User: A tryptophan on a strand of bacterial Immunity protein 27 stands out at the site this minibinder addresses. How do the two proteins meet?

Target: MNSNMIDHSEVEIAGRWIEADGKIRPDEACHRIEQLTEKHLTQIVNSPIGGDWEILYRDPSDGRYWEKTYPQGEMQGGGPPCLRAIDIAEARSKYDVAGS

Starting binder: SVEERAEEAIEATIEAARKELSEEDAEEFIKNFEEVMDMMEPEAQIIVAKQWERNLLKEVAAGEKPDPEEWKKNTIEIIKNQ

Computed backbone of the complex, before any changes:
Amino acid sequence: MNSNMIDHSEVEIAGRWIEADGKIRPDEACHRIEQLTEKHLTQIVNSPIGGDWEILYRDPSDGRYWEKTYPQGEMQGGGPPCLRAIDIAEARSKYDVAGS
Amino acid sequence: SVEERAEEAIEATIEAARKELSEEDAEEFIKNFEEVMDMMEPEAQIIVAKQWERNLLKEVAAGEKPDPEEWKKNTIEIIKNQ
């Protein structure tokens, strides 16, 4: 699968930590999220509450909305990123998208 | 480089601790933070250091004092529970 593209069937790309050679590093999903958000997805707006930690994107190939969050980030120890497809109602409500 | 970005993120978190906390509390925060950073490769260091910085600033803004030993345990728990 081309890491710069997202299949229609995909609805979530969840990063994980992995241990290799006695150290913790991001898994392949974390790297894919970074590549997608940098090179494929169009950044629309940051959450008014979450700022840089909750960002709305749009996939220009099929028009779906995606949010990048850190589900365990508020556990004060931190956690890996997650990219999740959301519908337009959620995008409008949470991210104050145009038309609100 | 990724190593330089990790170093910058770590330094920013340490600087925030020294600015926001008493000398004693900053020293304890930094000790636990550096122990967590030592467990991680640079790519993970970037992500986690920025989260510790954000969470420190949120705690201070709320008038709370961080518990860095608890934060270290939470980081370890996330790793174990995947």

Reply: The complexes are computer models, so every structure and binding outcome here is predicted rather than measured. That tryptophan, target Trp17, lies against the binder's third and fourth helices. Nearby, binder Met39 and Glu41 form backbone hydrogen bonds with target Ile24. The binder also covers target Trp53 and a glycine-rich stretch from Gln72 to Gly79. This design is the first baseline.

User: What does Lys50Arg + Ile78Val do?

Reply: Predicted affinity is about the same, so the baseline stays. In helix 3, arginine rests on target Trp53 as lysine did, while in helix 4 the smaller valine keeps the contact with target Gln72.

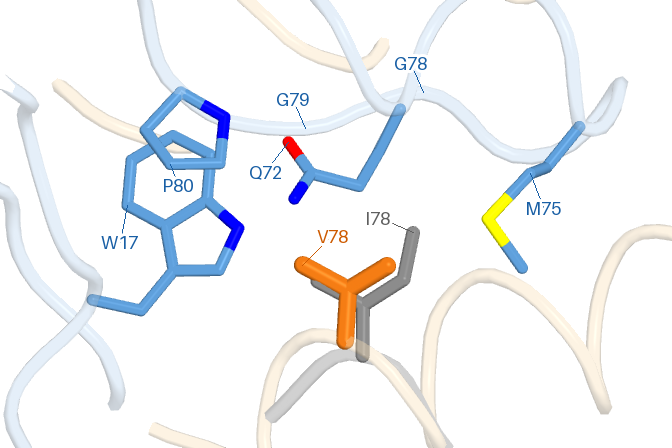
Ile78Val is shown with the old side chain gray, the new one orange, and target residues including Gln72, Met75 and Gly79 blue. Each close-up shows one of several predicted models, with close polar atoms joined by dashes; some don't hold up in repeat predictions, and the text doesn't count them.

User: And Ala44Leu + Thr75Ser?

Reply: The pair is predicted to be tolerated, without gain, and is not kept. Leucine in helix 3 reaches beyond target Trp17 to Ile24, Arg25 and Pro26. Serine in helix 4 preserves the hydrogen bond to the backbone of target Gly77 but loses threonine's packing there.

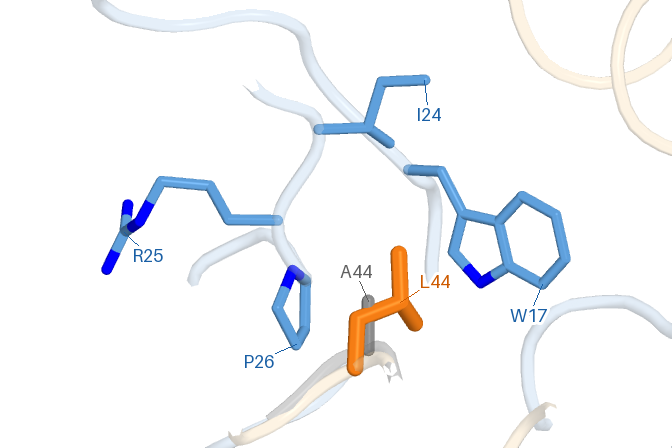
Ala44Leu is shown beside target Trp17, Ile24, Arg25 and Pro26.

User: How does Asp38Arg + Arg54Ile fare?

Reply: The calculation is indifferent, and the baseline stands. Binder position 38, in helix 2, bonds to target Lys23 through its backbone, which may explain why that bond survives charge reversal. Isoleucine in helix 3 touches target Asp52 as well as Trp53.

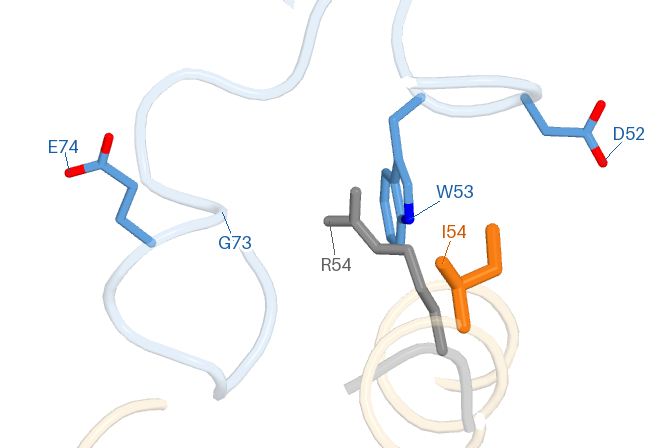
Arg54Ile appears with target Asp52, Trp53, Gly73 and Glu74.

User: What about Arg54Leu + Trp71Asn?

Reply: Predicted affinity is higher, and both mutations enter the baseline. Leucine lies against target Asp52 and Trp53, where arginine met only Trp53. In helix 4, asparagine gives up tryptophan's hydrogen bond and packing with target Gln76, now just grazing it. Leucine plausibly suits the aromatic ring, but isoleucine made similar contacts without a gain, and this step cannot apportion the credit.

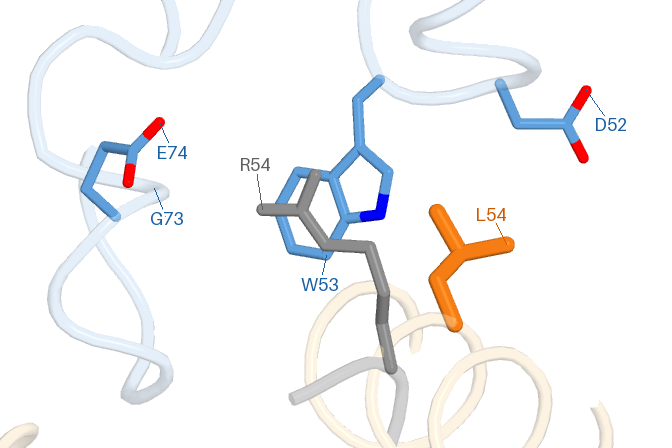
Arg54Leu appears with target Asp52, Trp53, Gly73 and Glu74.

User: What happens with Gln51Asn + Gln82Leu?

Reply: This step is strongly disfavored by the calculation and is dropped. In helix 3, the shorter asparagine loses target Tyr70 and bonds to the backbone of Gly78 instead of Gly79. At the binder's C-terminus, leucine still touches target Trp17, but the hydrogen bonds to Arg16, Trp17 and Gln72 disappear. Either mutation could be responsible.

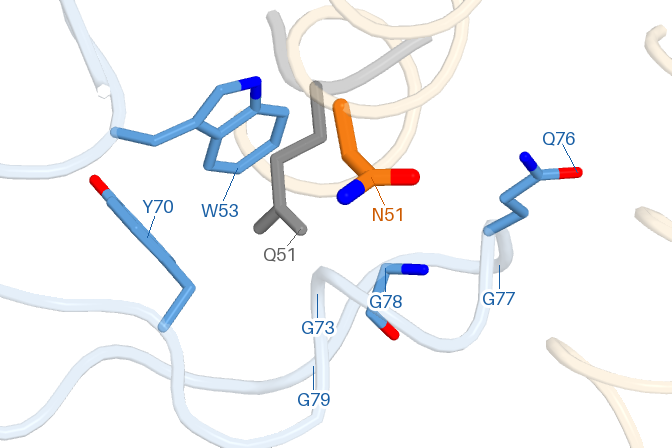
Gln51Asn is drawn among target Trp53, Tyr70, Gly78 and Gly79.

User: And Ala44Leu + Asn55Asp?

Reply: Predicted affinity hardly moves, so neither is retained. Leucine adds target Pro26 to alanine's contacts, while aspartate in helix 3 keeps target Gln76 but leaves Trp53. As in the earlier Ala44Leu step, binder Ile47 loses target Trp17, so extra bulk may simply trade one contact for another.

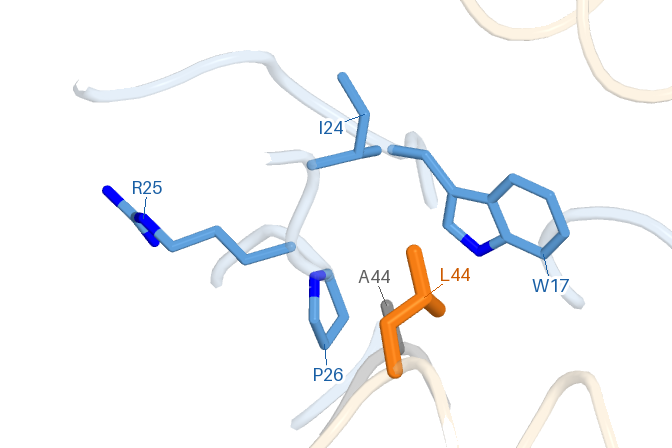
Ala44Leu is drawn against target Trp17, Ile24, Arg25 and Pro26.

User: What does Met40Phe do alone?

Reply: It is predicted to be advantageous and joins the baseline. Methionine, in the loop between helices 2 and 3, only brushed target Lys23 and Ile24. Phenylalanine settles against target Trp17 and Ile24, suggesting that a rigid ring covers this nonpolar patch better than a flexible chain.

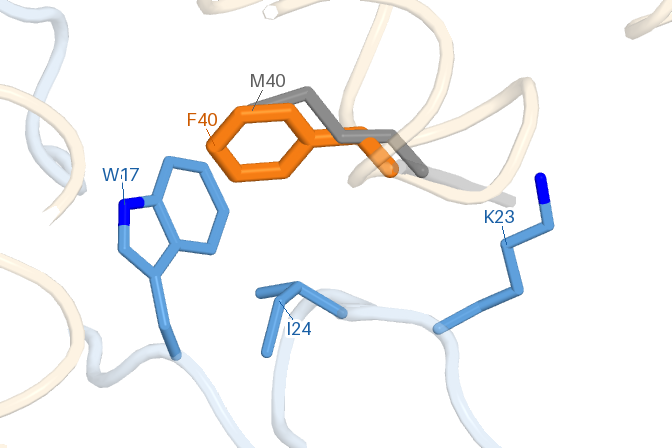
Met40Phe is shown with target Trp17, Lys23 and Ile24.

User: How about Gln51Tyr?

Reply: Predicted affinity is much lower, so glutamine stays. Tyrosine keeps target Trp53 and finds hydrogen bonds to the backbone of Gly73 and Gln76, but gives up the Tyr70 contact and the Gly79 bond. Asparagine lost those too, which suggests that glutamine's reach places its amide particularly well.

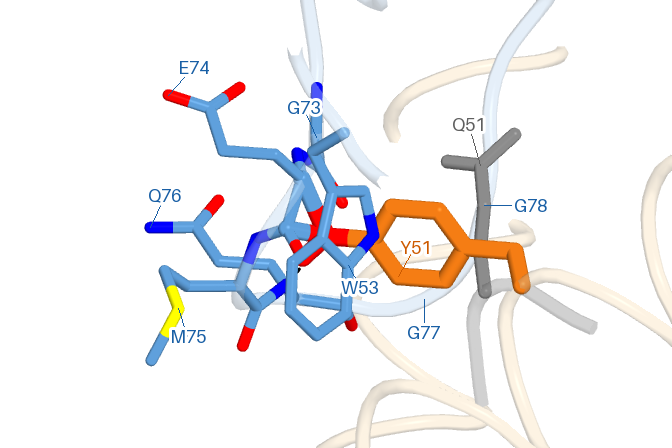
Gln51Tyr is shown among target Trp53, Gly73, Gln76, Gly77 and Gly78.

User: And Ile78Val by itself?

Reply: It is disfavored by the calculation and set aside. In this baseline, isoleucine touches target Gln72, Met75, Gly77 and Gly79, whereas valine reaches only Gln72. The mutation may have been tolerated earlier, alongside Lys50Arg, because isoleucine in the starting model had only Gln72 to hold.

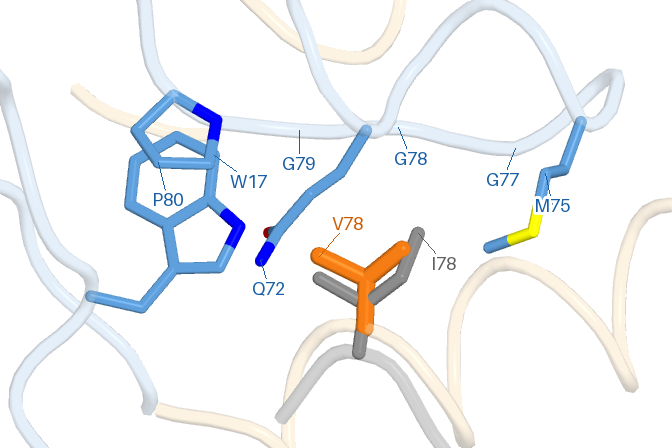
Ile78Val appears beside target Gln72, Met75, Gly77 and Gly79.

User: What comes of Leu54Val + Gln82Glu?

Reply: The combination is predicted to be damaging, leaving the baseline unchanged. Valine still meets target Asp52 and Trp53. Glutamate keeps the hydrogen bonds to target Trp17 and Gln72 and adds a salt bridge with Arg16. Binder Val48 loses target Gly78, but the contacts offer no clear explanation.

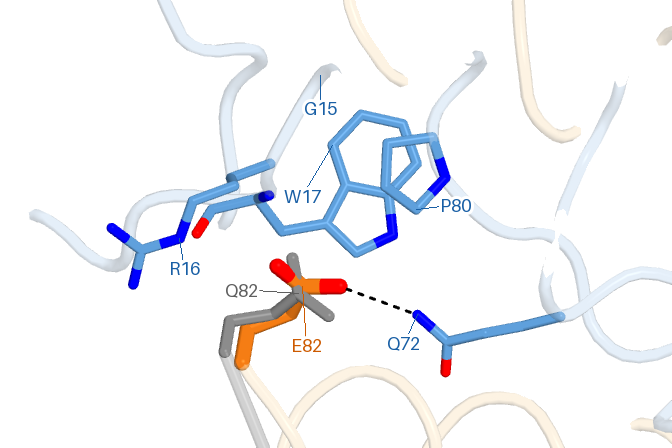
Gln82Glu is drawn with target Arg16, Trp17 and Gln72.

User: And Glu59Leu?

Reply: It is predicted to be tolerated, with no advantage, and is not adopted. Glutamate in helix 3 only skims target Gln76, and leucine makes no lasting contact, so this position seems peripheral.

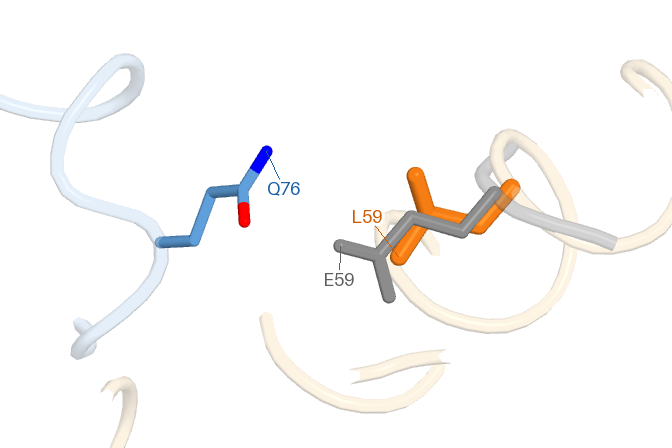
Glu59Leu is shown with target Gln76.

User: What about Thr75Glu + Ile79Asn?

Reply: Predicted affinity is lower, and both helix 4 mutations are discarded. Glutamate moves threonine's hydrogen bond from the backbone of target Gly77 to Gly78. Asparagine still touches target Ile24, but sets a polar amide against a hydrocarbon side chain. Either the shifted bond or that mismatch might account for the decline.

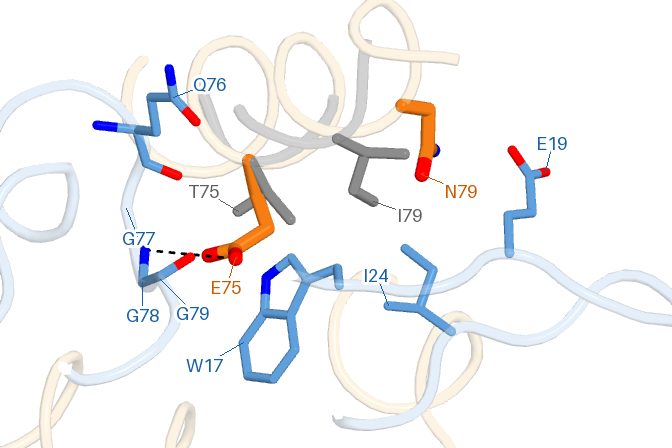
Thr75Glu + Ile79Asn is shown with target Trp17, Ile24, Gly77 and Gly78.

User: How does Ile78Leu compare?

Reply: It is predicted to be severely damaging, so isoleucine remains. Leucine keeps target Gln72 and Gly79 but loses Met75 and Gly77, and binder Trp52 loses its hydrogen bond to target Gly77. Since the side chains are isomers, shape probably matters here, while the valine result suggests that branching near the backbone is not enough without isoleucine's length.

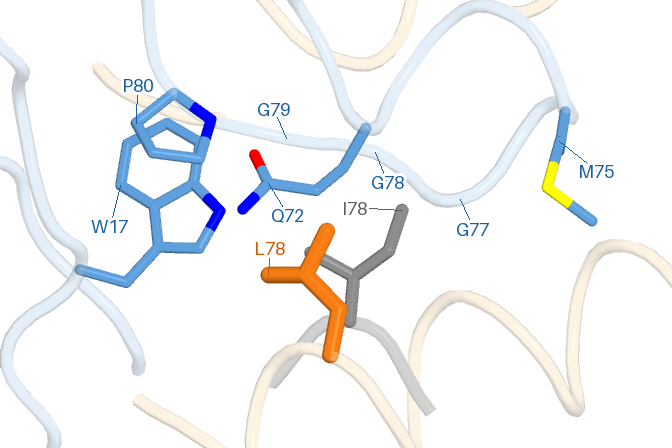
Ile78Leu appears among target Gln72, Met75, Gly77 and Gly79.

User: And Ile79Met?

Reply: The calculation disfavors it, and the baseline holds. Both side chains touch target Ile24, though binder Val48 and Asn71 lose target Gly78 and Gln76, respectively. Methionine's flexibility may carry a cost, but the contacts do not settle the cause.

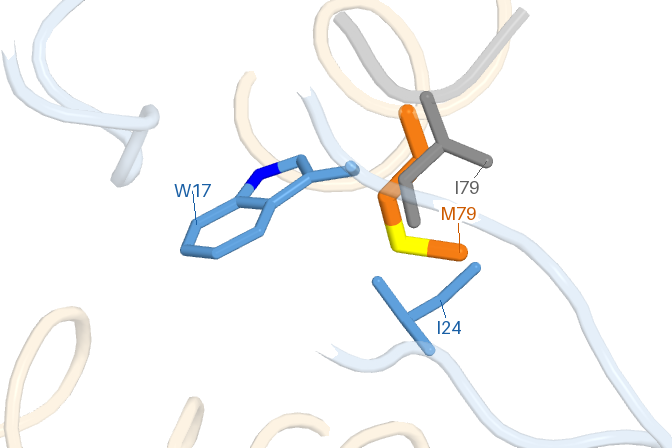
Ile79Met is drawn beside target Trp17 and Ile24.

User: What does Glu43Asp + Trp52Phe do?

Reply: This pair in helix 3 is favored by the calculation and becomes part of the baseline. Aspartate preserves glutamate's contacts with target Pro26 and His31, including the hydrogen bond to the histidine. Phenylalanine lies against target Gly77, whose backbone tryptophan had hydrogen-bonded, and binder Glu59 gains a bond to target Gln76. Glycine's exposed backbone may suit a flat ring, but neither mutation is isolated.

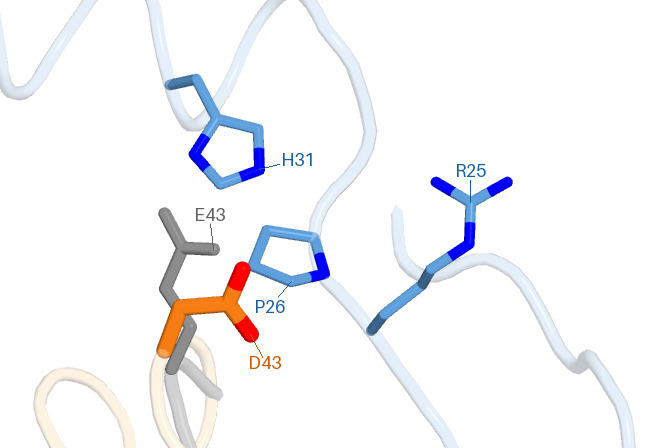
Glu43Asp is shown with target Arg25, Pro26 and His31.

User: And Leu54Arg?

Reply: Predicted affinity is lower, so leucine stays. The restored arginine touches target Trp53 but not Asp52. Binder Asn55 also leaves target Trp53, and binder Asp43 and Glu59 lose their hydrogen bonds to the target. This step isolates position 54, suggesting that leucine contributed to the earlier gain with Trp71Asn.

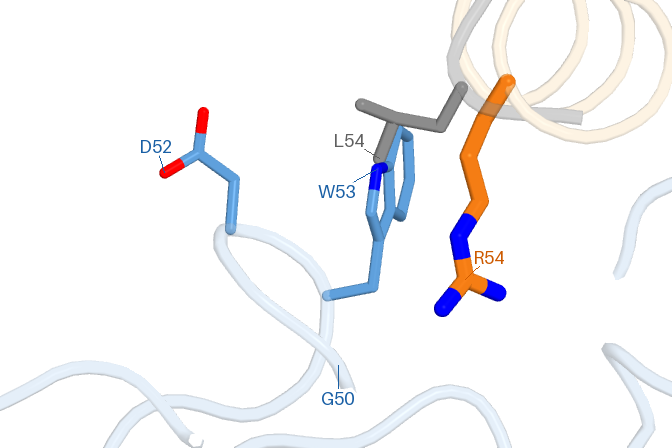
Leu54Arg appears with target Gly50, Asp52 and Trp53.

User: Which design comes out best overall?

Reply: The one carrying Met40Phe + Glu43Asp + Trp52Phe + Arg54Leu + Trp71Asn. Its predicted affinity is much higher than the starting design's, and its interface is modeled with confidence.

Final binder: SVEERAEEAIEATIEAARKELSEEDAEEFIKNFEEVMDMFEPDAQIIVAKQFELNLLKEVAAGEKPDPEENKKNTIEIIKNQ

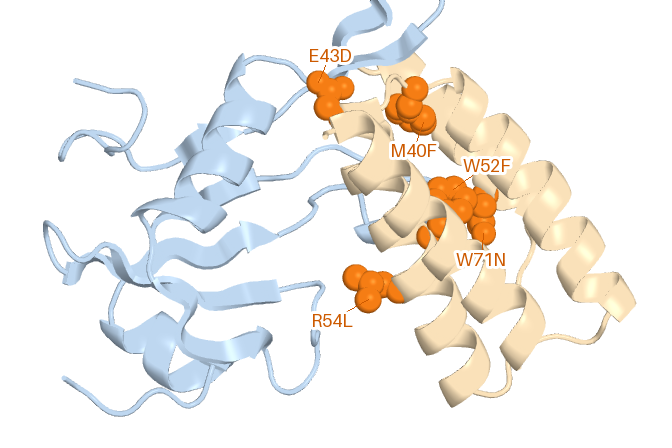
The whole final complex is shown with the target pale blue, the binder pale orange, and side chains that differ from the start as orange spheres.

User: So what does this target want from a binder?

Reply: The predictions favor closely fitted nonpolar side chains combined with hydrogen bonds to the target's backbone. Around target Trp17 and Ile24, that means phenylalanine at binder position 40, flanked by backbone bonds from positions 39 and 41, and isoleucine at 79. At target Trp53, they prefer leucine to arginine at binder position 54.

Along the target's glycine-rich stretch, binder Gln51 and Ile78 appear most sensitive: one offers an amide of suitable reach, the other a particular branched shape. Binder Thr75 and Gln82 supply further hydrogen bonds, though their support comes only from paired mutations, as does that for Asp43, Phe52 and Asn71. Binder positions 38, 44 and 59 look more permissive.

The predictions argue against resizing binder Gln51, shortening or rebranching Ile78, and replacing Ile79 with a flexible or, less certainly, polar residue. They also caution against trusting an added contact, since a new salt bridge or broader packing can appear without any rise in predicted affinity.